# Shaping a minibinder against a DUF5675 protein

A phenylalanine sits almost at the end of our target's chain, offering its ring to the hydrophobic side chains of a partner. The target is a DUF5675 domain-containing protein, and the site runs from that tail across strands rich in tyrosine.

Here is the target: MDLTVLRYSSGADSTLGLLYMDRKFACYTLEDEHREKKVYGETRIPAGRYRVVLRTVGSHHERYKQKFPEFHKGMLHITNVPNFTDILIHIGNTDDDTAGCLLVGESSYSNVNQPGRINSSTVAYKRIYPIIVSALEKGDEVWISYLDEVNFE

And here is our starting minibinder, 68 residues long: SVMEKLFKRMRELMLERKKELVKEGIVSENVKPQFWFMPIGDNEFTVAVILETKDNKNIAKDYEVKIN

A model of the two together, with the target as the first chain:
């Protein structure tokens, strides 16, 4: 399974993107802002291709296990990110909810003249999570590629 | 080149989508569209056009494009 994040808008406080699953549009995304040098808790991960695995340790795992016992099998962990640890796909609506992680939502708000946000993150997460976990449980590798925005003038 | 043809097609799709949403009253005529692409096959691409609505939402629409 191939996940692709197309980063289409880099704002002062957030990065907005589109998530594709096997080249089909899935949802909107939000990450931290772009920085040339990592600022802890305020920096999006580098563009690249990363393996996604289940993570069954940590505070997010325990919270999601309690909140979503009916479907939660682990956090979706984006691994081998240079100089980043604990990068997850998870629920959240703004940059205050991330820390390098990938937030997912059913709708997106502009970050051009405001901080930007996504909405209905729980709905989007509940829709995409089982599809990704099903691929992992079948023994398929899951990879996520982040593509940086290009200026088309 | 393929990339030059792709960018020309992306600009056309951007203008067409903008006209549609302006006519529906959803976006302003002055909106600056954003667009992106992803390769999906031999000279085949997904092109995404993203526009900000009058209530500051982003609306994305994707298109499958083949360049000959």
């Amino acid at each position: 399974m191939d996940l692709t994040v197309l980063r289409y808008s880099s704002g002062a406080d957030s990065t907005l993107g589109l998530l594709y699953m096997d080249r089909k549009f899935a949802c909107y995304t939000l990450e931290d802002e772009h920085r040339e040098k990592k600022v802890y808790g305020e920096t999006r991960i580098p563009a690249g291709r990363y393996r996604v695995v289940l993570r069954t340790v940590g505070s997010h795992h325990e919270r999601y296990k309690q909140k979503f016992p009916e479907f939660h099998k682990g956090m979706l962990h984006i691994t081998n990110v240079p100089n980043f640890t604990d990068i997850l796909i998870h629920i959240g609506n703004t940059d205050d909810d991330t820390a390098g992680c990938l937030l997912v939502g059913e709708s997106s708000y502009s970050n051009v003249n405001q901080p930007g946000r996504i909405n209905s993150s729980t709905v989007a997460y509940k829709r995409i999570y089982p599809i990704i976990v099903s691929a992992l449980e079948k023994g398929d590798e899951v990879w996520i590629s982040y593509l940086d925005e290009v200026n088309f003038e | 080149s393929v990339m030059e043809k792709l960018f020309k097609r992306m600009r056309e799709l951007m203008l067409e989508r903008k006209k549609e949403l302006v006519k529906e009253g959803i976006v302003s005529e002055n909106v600056k569209p954003q667009f992106w692409f992803m390769p999906i096959g031999d000279n085949e691409f997904t092109v995404a056009v993203i526009l900000e609505t009058k209530d500051n939402k982003n609306i994305a629409k994707d298109y499958e494009v083949k360049i000959n």

The binder's first helix and first strand meet target F152, its second strand lies over target Y8, L18 and Y20, and its third pairs with the backbone of target S108 and S110. Each round makes changes to the running best, initially this design. All structures and binding effects here are computed, and only experiments could confirm them.

## The central strands and the target's tail

We begin with I50->E and I59->H, and the modelled interface deteriorates sharply. Binder I50 rests against target Y8 and L18, while I59 only grazes target Y28. The variant cannot be placed reliably, plausibly because glutamate brings a charge into a hydrophobic patch. We keep the starting design.

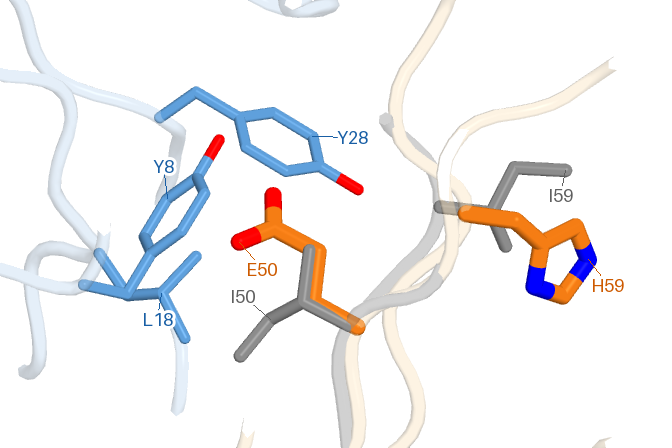
I50->E and I59->H laid onto the earlier pose near target Y8, L18 and Y28, with old side chains gray, new ones orange and target residues blue. These views use one predicted model apiece and draw its polar contacts as dashes; a bond that most other predictions lack is treated as absent in the text.

Round 2 pairs F7->V with D62->A, and predicted affinity decreases. Binder F7 leans on target F152, whereas D62 hardly reaches target Y20 and F25. No dependable pose emerges, so we can only suspect that valine is too short to cover the target's ring.

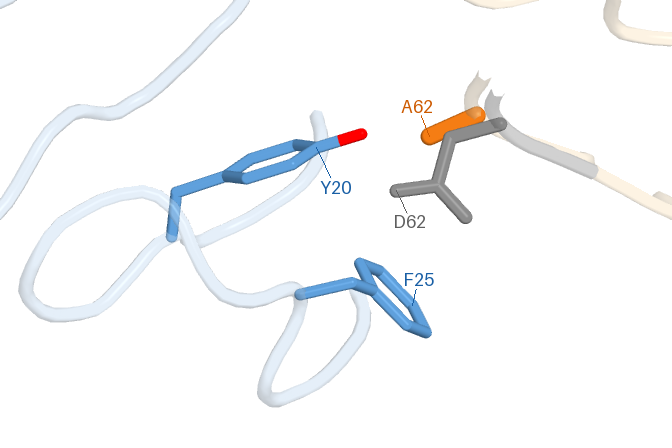
D62->A beside target Y20 and F25.

In round 3, R11->V, F35->Q and A60->F leave predicted affinity about the same. Binder Q35 still meets target F152, and V11 gives up only a marginal contact. Binder F60 reaches target F25 but loses alanine's backbone hydrogen bond to target Y28, perhaps an even trade.

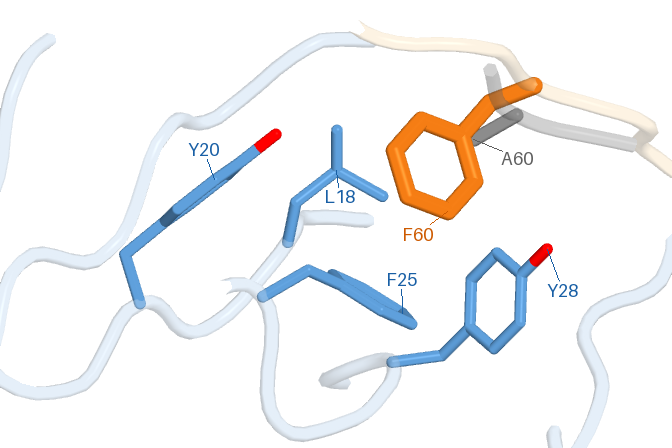
A60->F among target L18, Y20, F25 and Y28.

Round 4 tries F7->M and R11->K, and the modelled interface holds steady. Methionine takes over the contact with target F152, suggesting that a long, greasy side chain can stand in for a ring. Lysine drops arginine's faint contact with target E153.

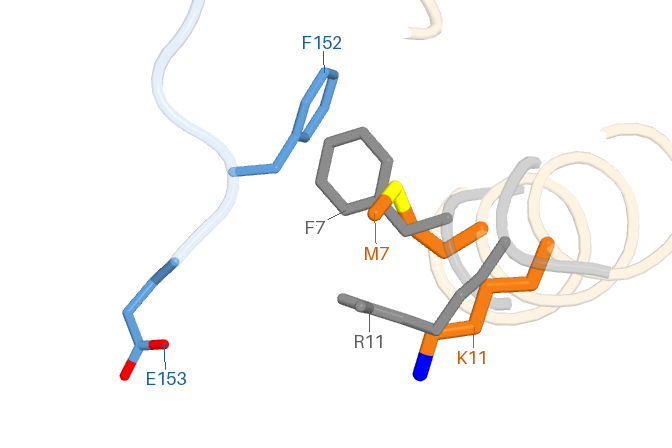
F7->M and R11->K near target F152 and E153.

With K32->A and F37->D, round 5 gives a poorer predicted binder. Binder K32 only brushes target E153, but F37 lies against target F152. The variant's pose is uncertain; a likely liability is aspartate's charge beside that ring.

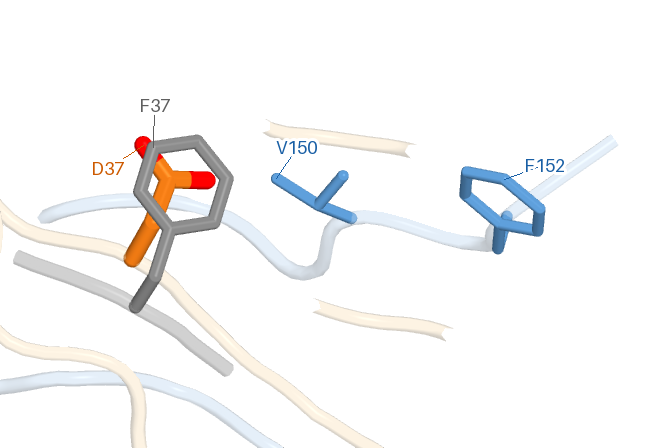
F37->D with target V150 and F152.

## The paired strand and its neighbours

Round 6 combines F35->I, I50->L and K57->M, and predicted affinity decreases. The original side chains touch target F152, the Y8 and L18 patch, and Y109, respectively. All three replacements are hydrophobic, so shape may matter, but without a trustworthy pose we cannot assign the loss.

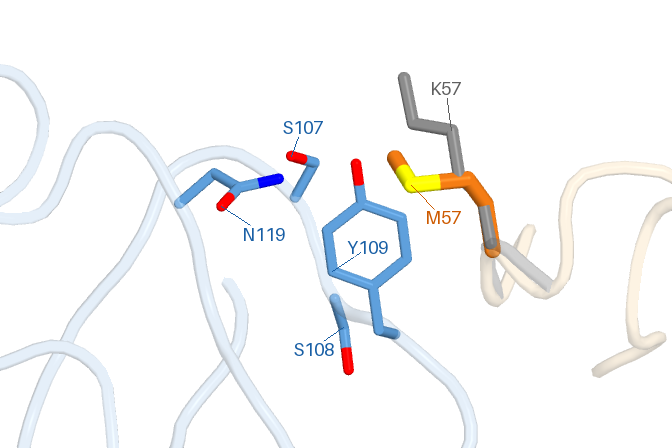
K57->M near target S107, S108, Y109 and N119.

E52->D and D55->R, in round 7, make an equally good predicted binder. The shorter acid at position 52 preserves the hydrogen bond to target S110. Binder position 55 skims target Y109 with either charge, which may explain its indifference.

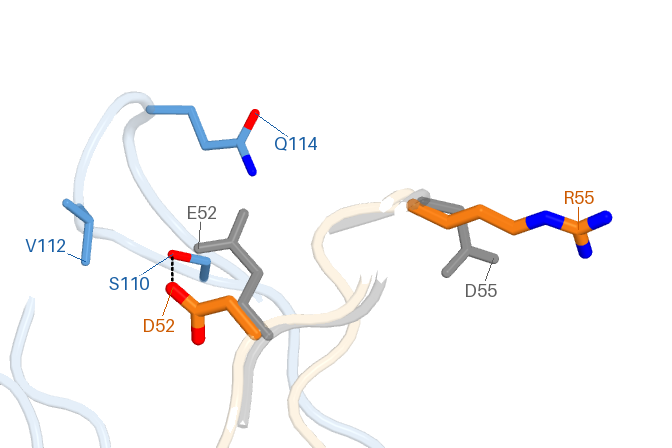
E52->D and D55->R with target S110, V112 and Q114.

Round 8 brings I50->W and N56->F, and the modelled interface deteriorates badly. Binder N56 pairs with the backbone of target S110, and I50 fits against target Y8 and L18. Tryptophan may be too bulky there, though the variant has no reliable pose to show it. The starting design is still the running best.

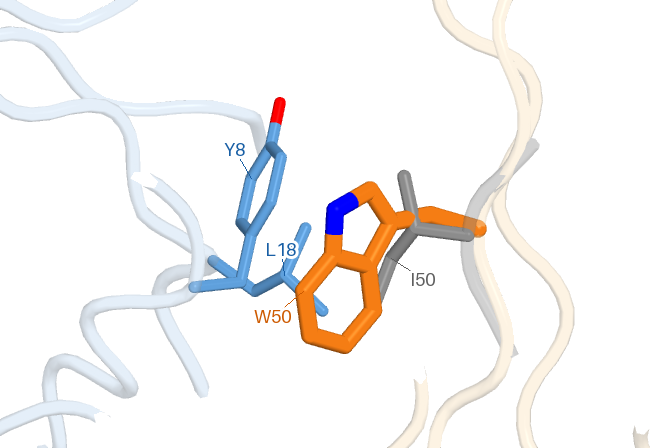
I50->W laid onto the earlier pose beside target Y8 and L18.

Round 9 brings N58->V and A60->H, and the modelled interface improves greatly. Valine gives up side-chain hydrogen bonds to target Y8 and S108, but keeps the backbone pairing with S108 and touches target Y109. Histidine reaches beyond alanine's contacts to target F25 and hydrogen-bonds to target Y20.

Valine's preference for strands may steady the pairing, while histidine's polar ring may suit the tyrosines. We cannot divide the credit, and both changes enter the running best.

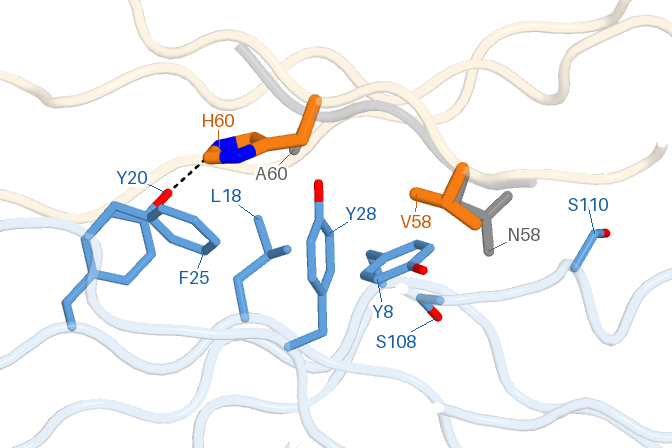
N58->V and A60->H among target Y8, Y20, F25, Y28 and S108.

## Along the binder's first strand

In round 10, W36->F, M38->W and A48->I yield a poorer predicted binder. Phenylalanine cannot make tryptophan's hydrogen bond to the backbone of target D148. Binder W38 keeps methionine's partners, and I48 presses on target Y20. Hydrogen bonds also shift elsewhere, so the added bulk at 38 and 48 may disturb the fit.

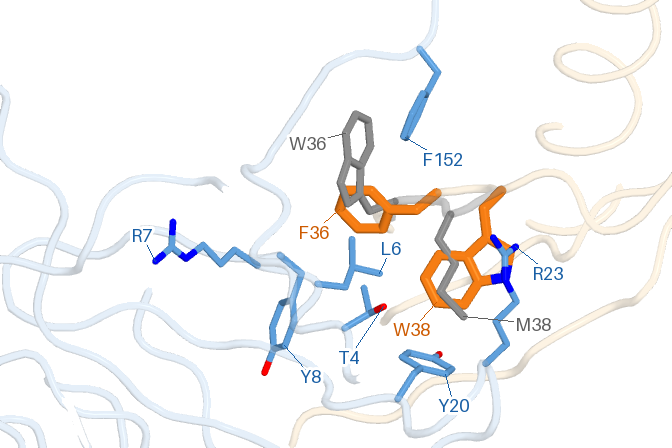
W36->F and M38->W near target T4, L6, Y8, Y20 and R23.

Round 11 tests W36->Y, I50->W and N56->Y, and predicted affinity decreases steeply. In the running best, W36 touches target L6, V150 and F152; the variant has no convincing placement. As in round 8, tryptophan at 50 accompanies an aromatic at 56, and either could be responsible.

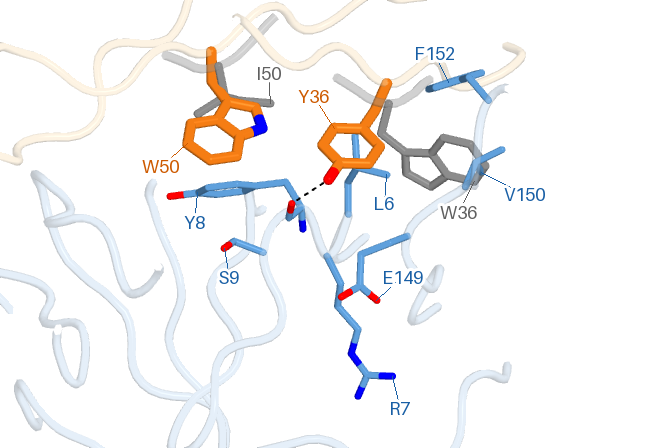
W36->Y and I50->W with target L6, Y8, V150 and F152.

After K32->R and Q34->M in round 12, the modelled interface deteriorates. Binder K32 now forms a salt bridge with target E153, which arginine fails to keep. Methionine still touches target Y8 but cannot reproduce glutamine's hydrogen bonds to target S9 and the Y8 backbone. Either polar loss could matter.

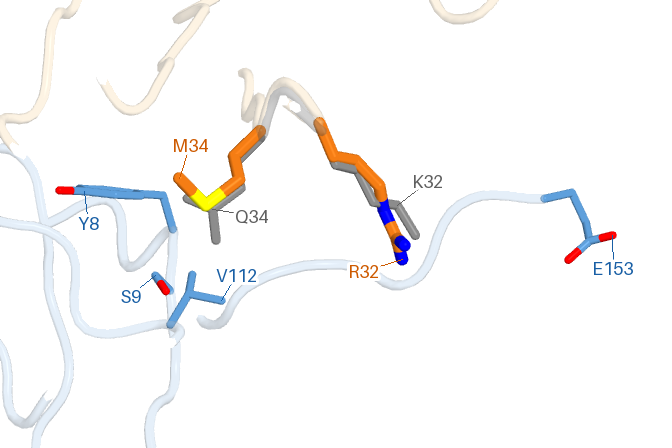
Q34->M and K32->R near target Y8, S9, V112 and E153.

Round 13 makes W36->A and F37->Y, and predicted affinity increases. Alanine retains only the contact with target L6, while Y37 settles against target V150. Binder F7 and F35 also gain V150, and binder R11 meets target F152. Removing tryptophan may let the tail nestle against these other residues. We carry both changes forward.

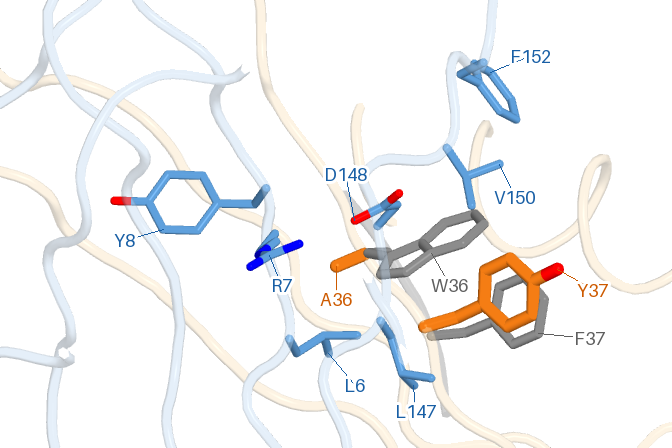
W36->A and F37->Y among target L6, D148, V150 and F152.

## Across the sheet and out to its edges

Round 14 combines N56->Q, V58->S and D62->F, giving a much poorer predicted binder. Binder Q56 keeps asparagine's contacts. Binder S58 hydrogen-bonds to target Y8 and S108, much as N58 did, and F62 trades a hydrogen bond with target Y20 for wider packing. The contacts alone do not explain so large a drop, though losing valine's strand preference would fit round 9.

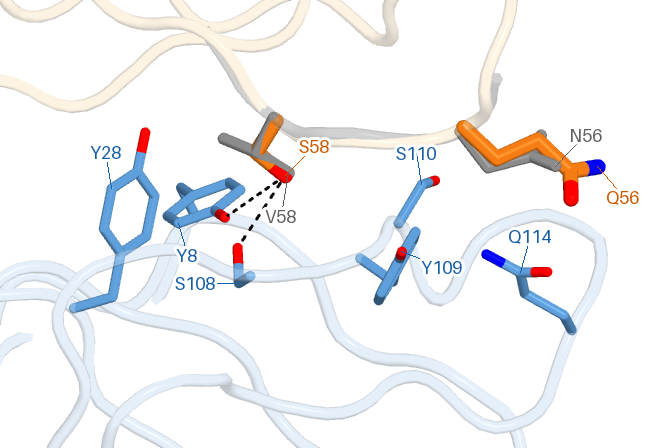
V58->S and N56->Q beside target Y8, Y28, S108, S110 and Q114.

F35->A, T46->L and E52->A make round 15's variant a better predicted binder. Binder A35 keeps only target F152, and L46 offers target Y20 a more hydrophobic partner. Binder A52 loses the hydrogen bond to target S110, but binder N56 gains one to that residue's backbone, possibly compensating. All three changes join the running best.

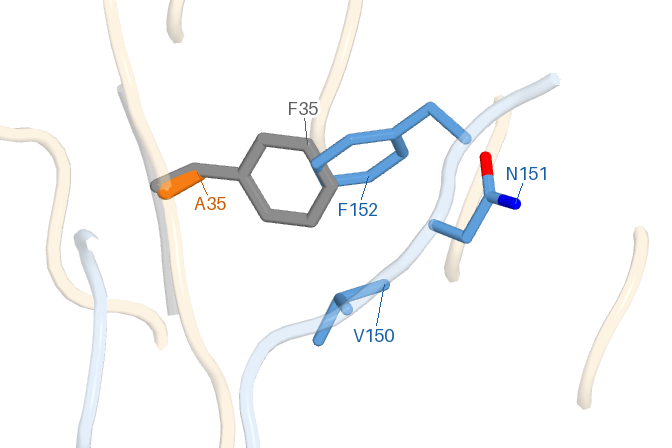
F35->A next to target V150, N151 and F152.

In round 16, A35->V and L46->P leave the modelled interface about as good as before. Valine adds contact with target V150, while proline lets go of target Y20. Proline usually disrupts strands, and the contacts do not clearly explain its tolerance here. Neither change is kept.

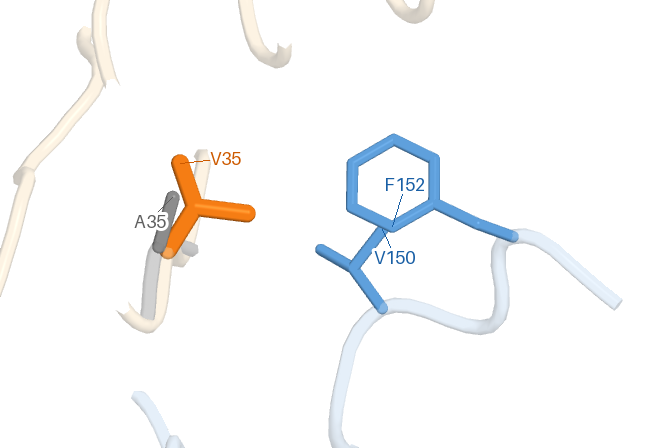
A35->V beside target V150 and F152.

Round 17 tries N56->D and I59->R, with predicted affinity essentially unchanged. Aspartate preserves the backbone pairing with target S110, and binder position 59 has no lasting target contact before or after. The running best stays.

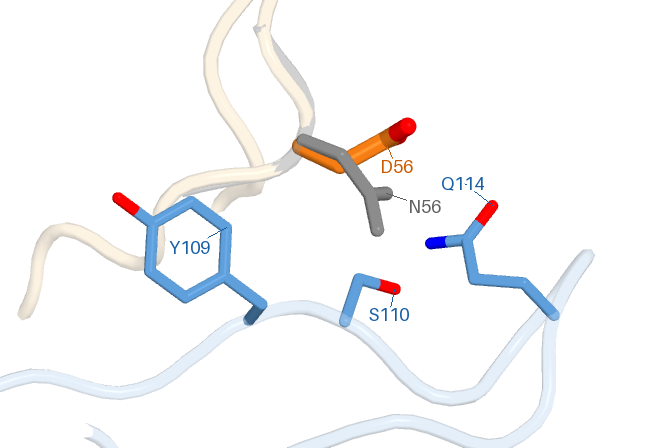
N56->D near target Y109, S110 and Q114.

With F7->L, R11->K and I40->M, round 18 gives a comparable predicted binder. Leucine holds target F152 but loses V150, and lysine gains a salt bridge to target E153. Methionine touches target R23 without the earlier backbone hydrogen bond. Gains and losses seem to cancel, and none of these changes is kept.

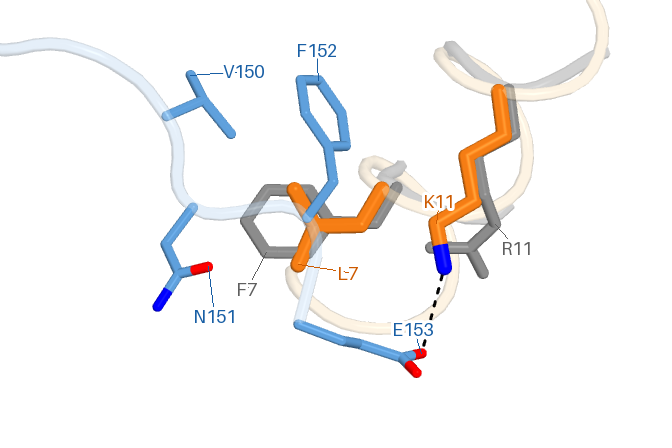
F7->L and R11->K with target V150, N151, F152 and E153.

## The whole interface

The overall best comes from round 15 and is a far better predicted binder than the start. It carries F35->A, W36->A, F37->Y, T46->L, E52->A, N58->V and A60->H.

Here is its sequence: SVMEKLFKRMRELMLERKKELVKEGIVSENVKPQAAYMPIGDNEFLVAVILATKDNKVIHKDYEVKIN

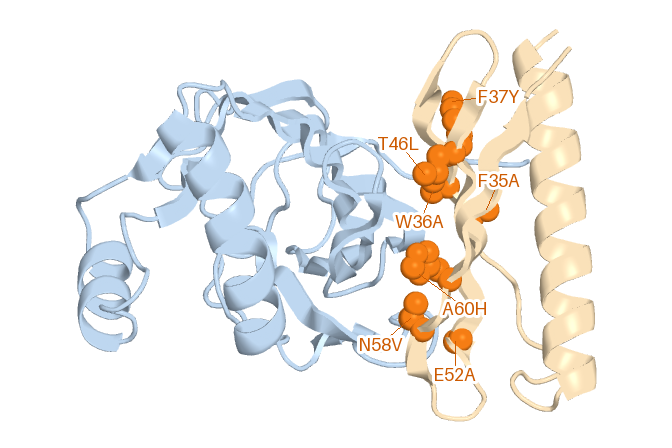
The final complex, with the target pale blue, the binder pale orange and side chains that differ from the start as orange spheres.

So what does this target want? Because changes always come in groups, each preference is an inference. The predictions favor a binder strand paired with target S108 and S110 through positions 58 and 56, with valine at 58 and histidine at 60 facing target L18, F25 and Y28. They favor isoleucine at 50 against target Y8 and L18, and hydrogen-bonding side chains at 34 and 62 for target S9 and Y20.

Around target V150 and F152, they favor a sizeable hydrophobic residue at binder position 7 and an aromatic at 37, with small residues sufficing at 35 and 36. They argue against charge or extra bulk at 50, aromatics at 56, small polar side chains at 58 and an acid at 37.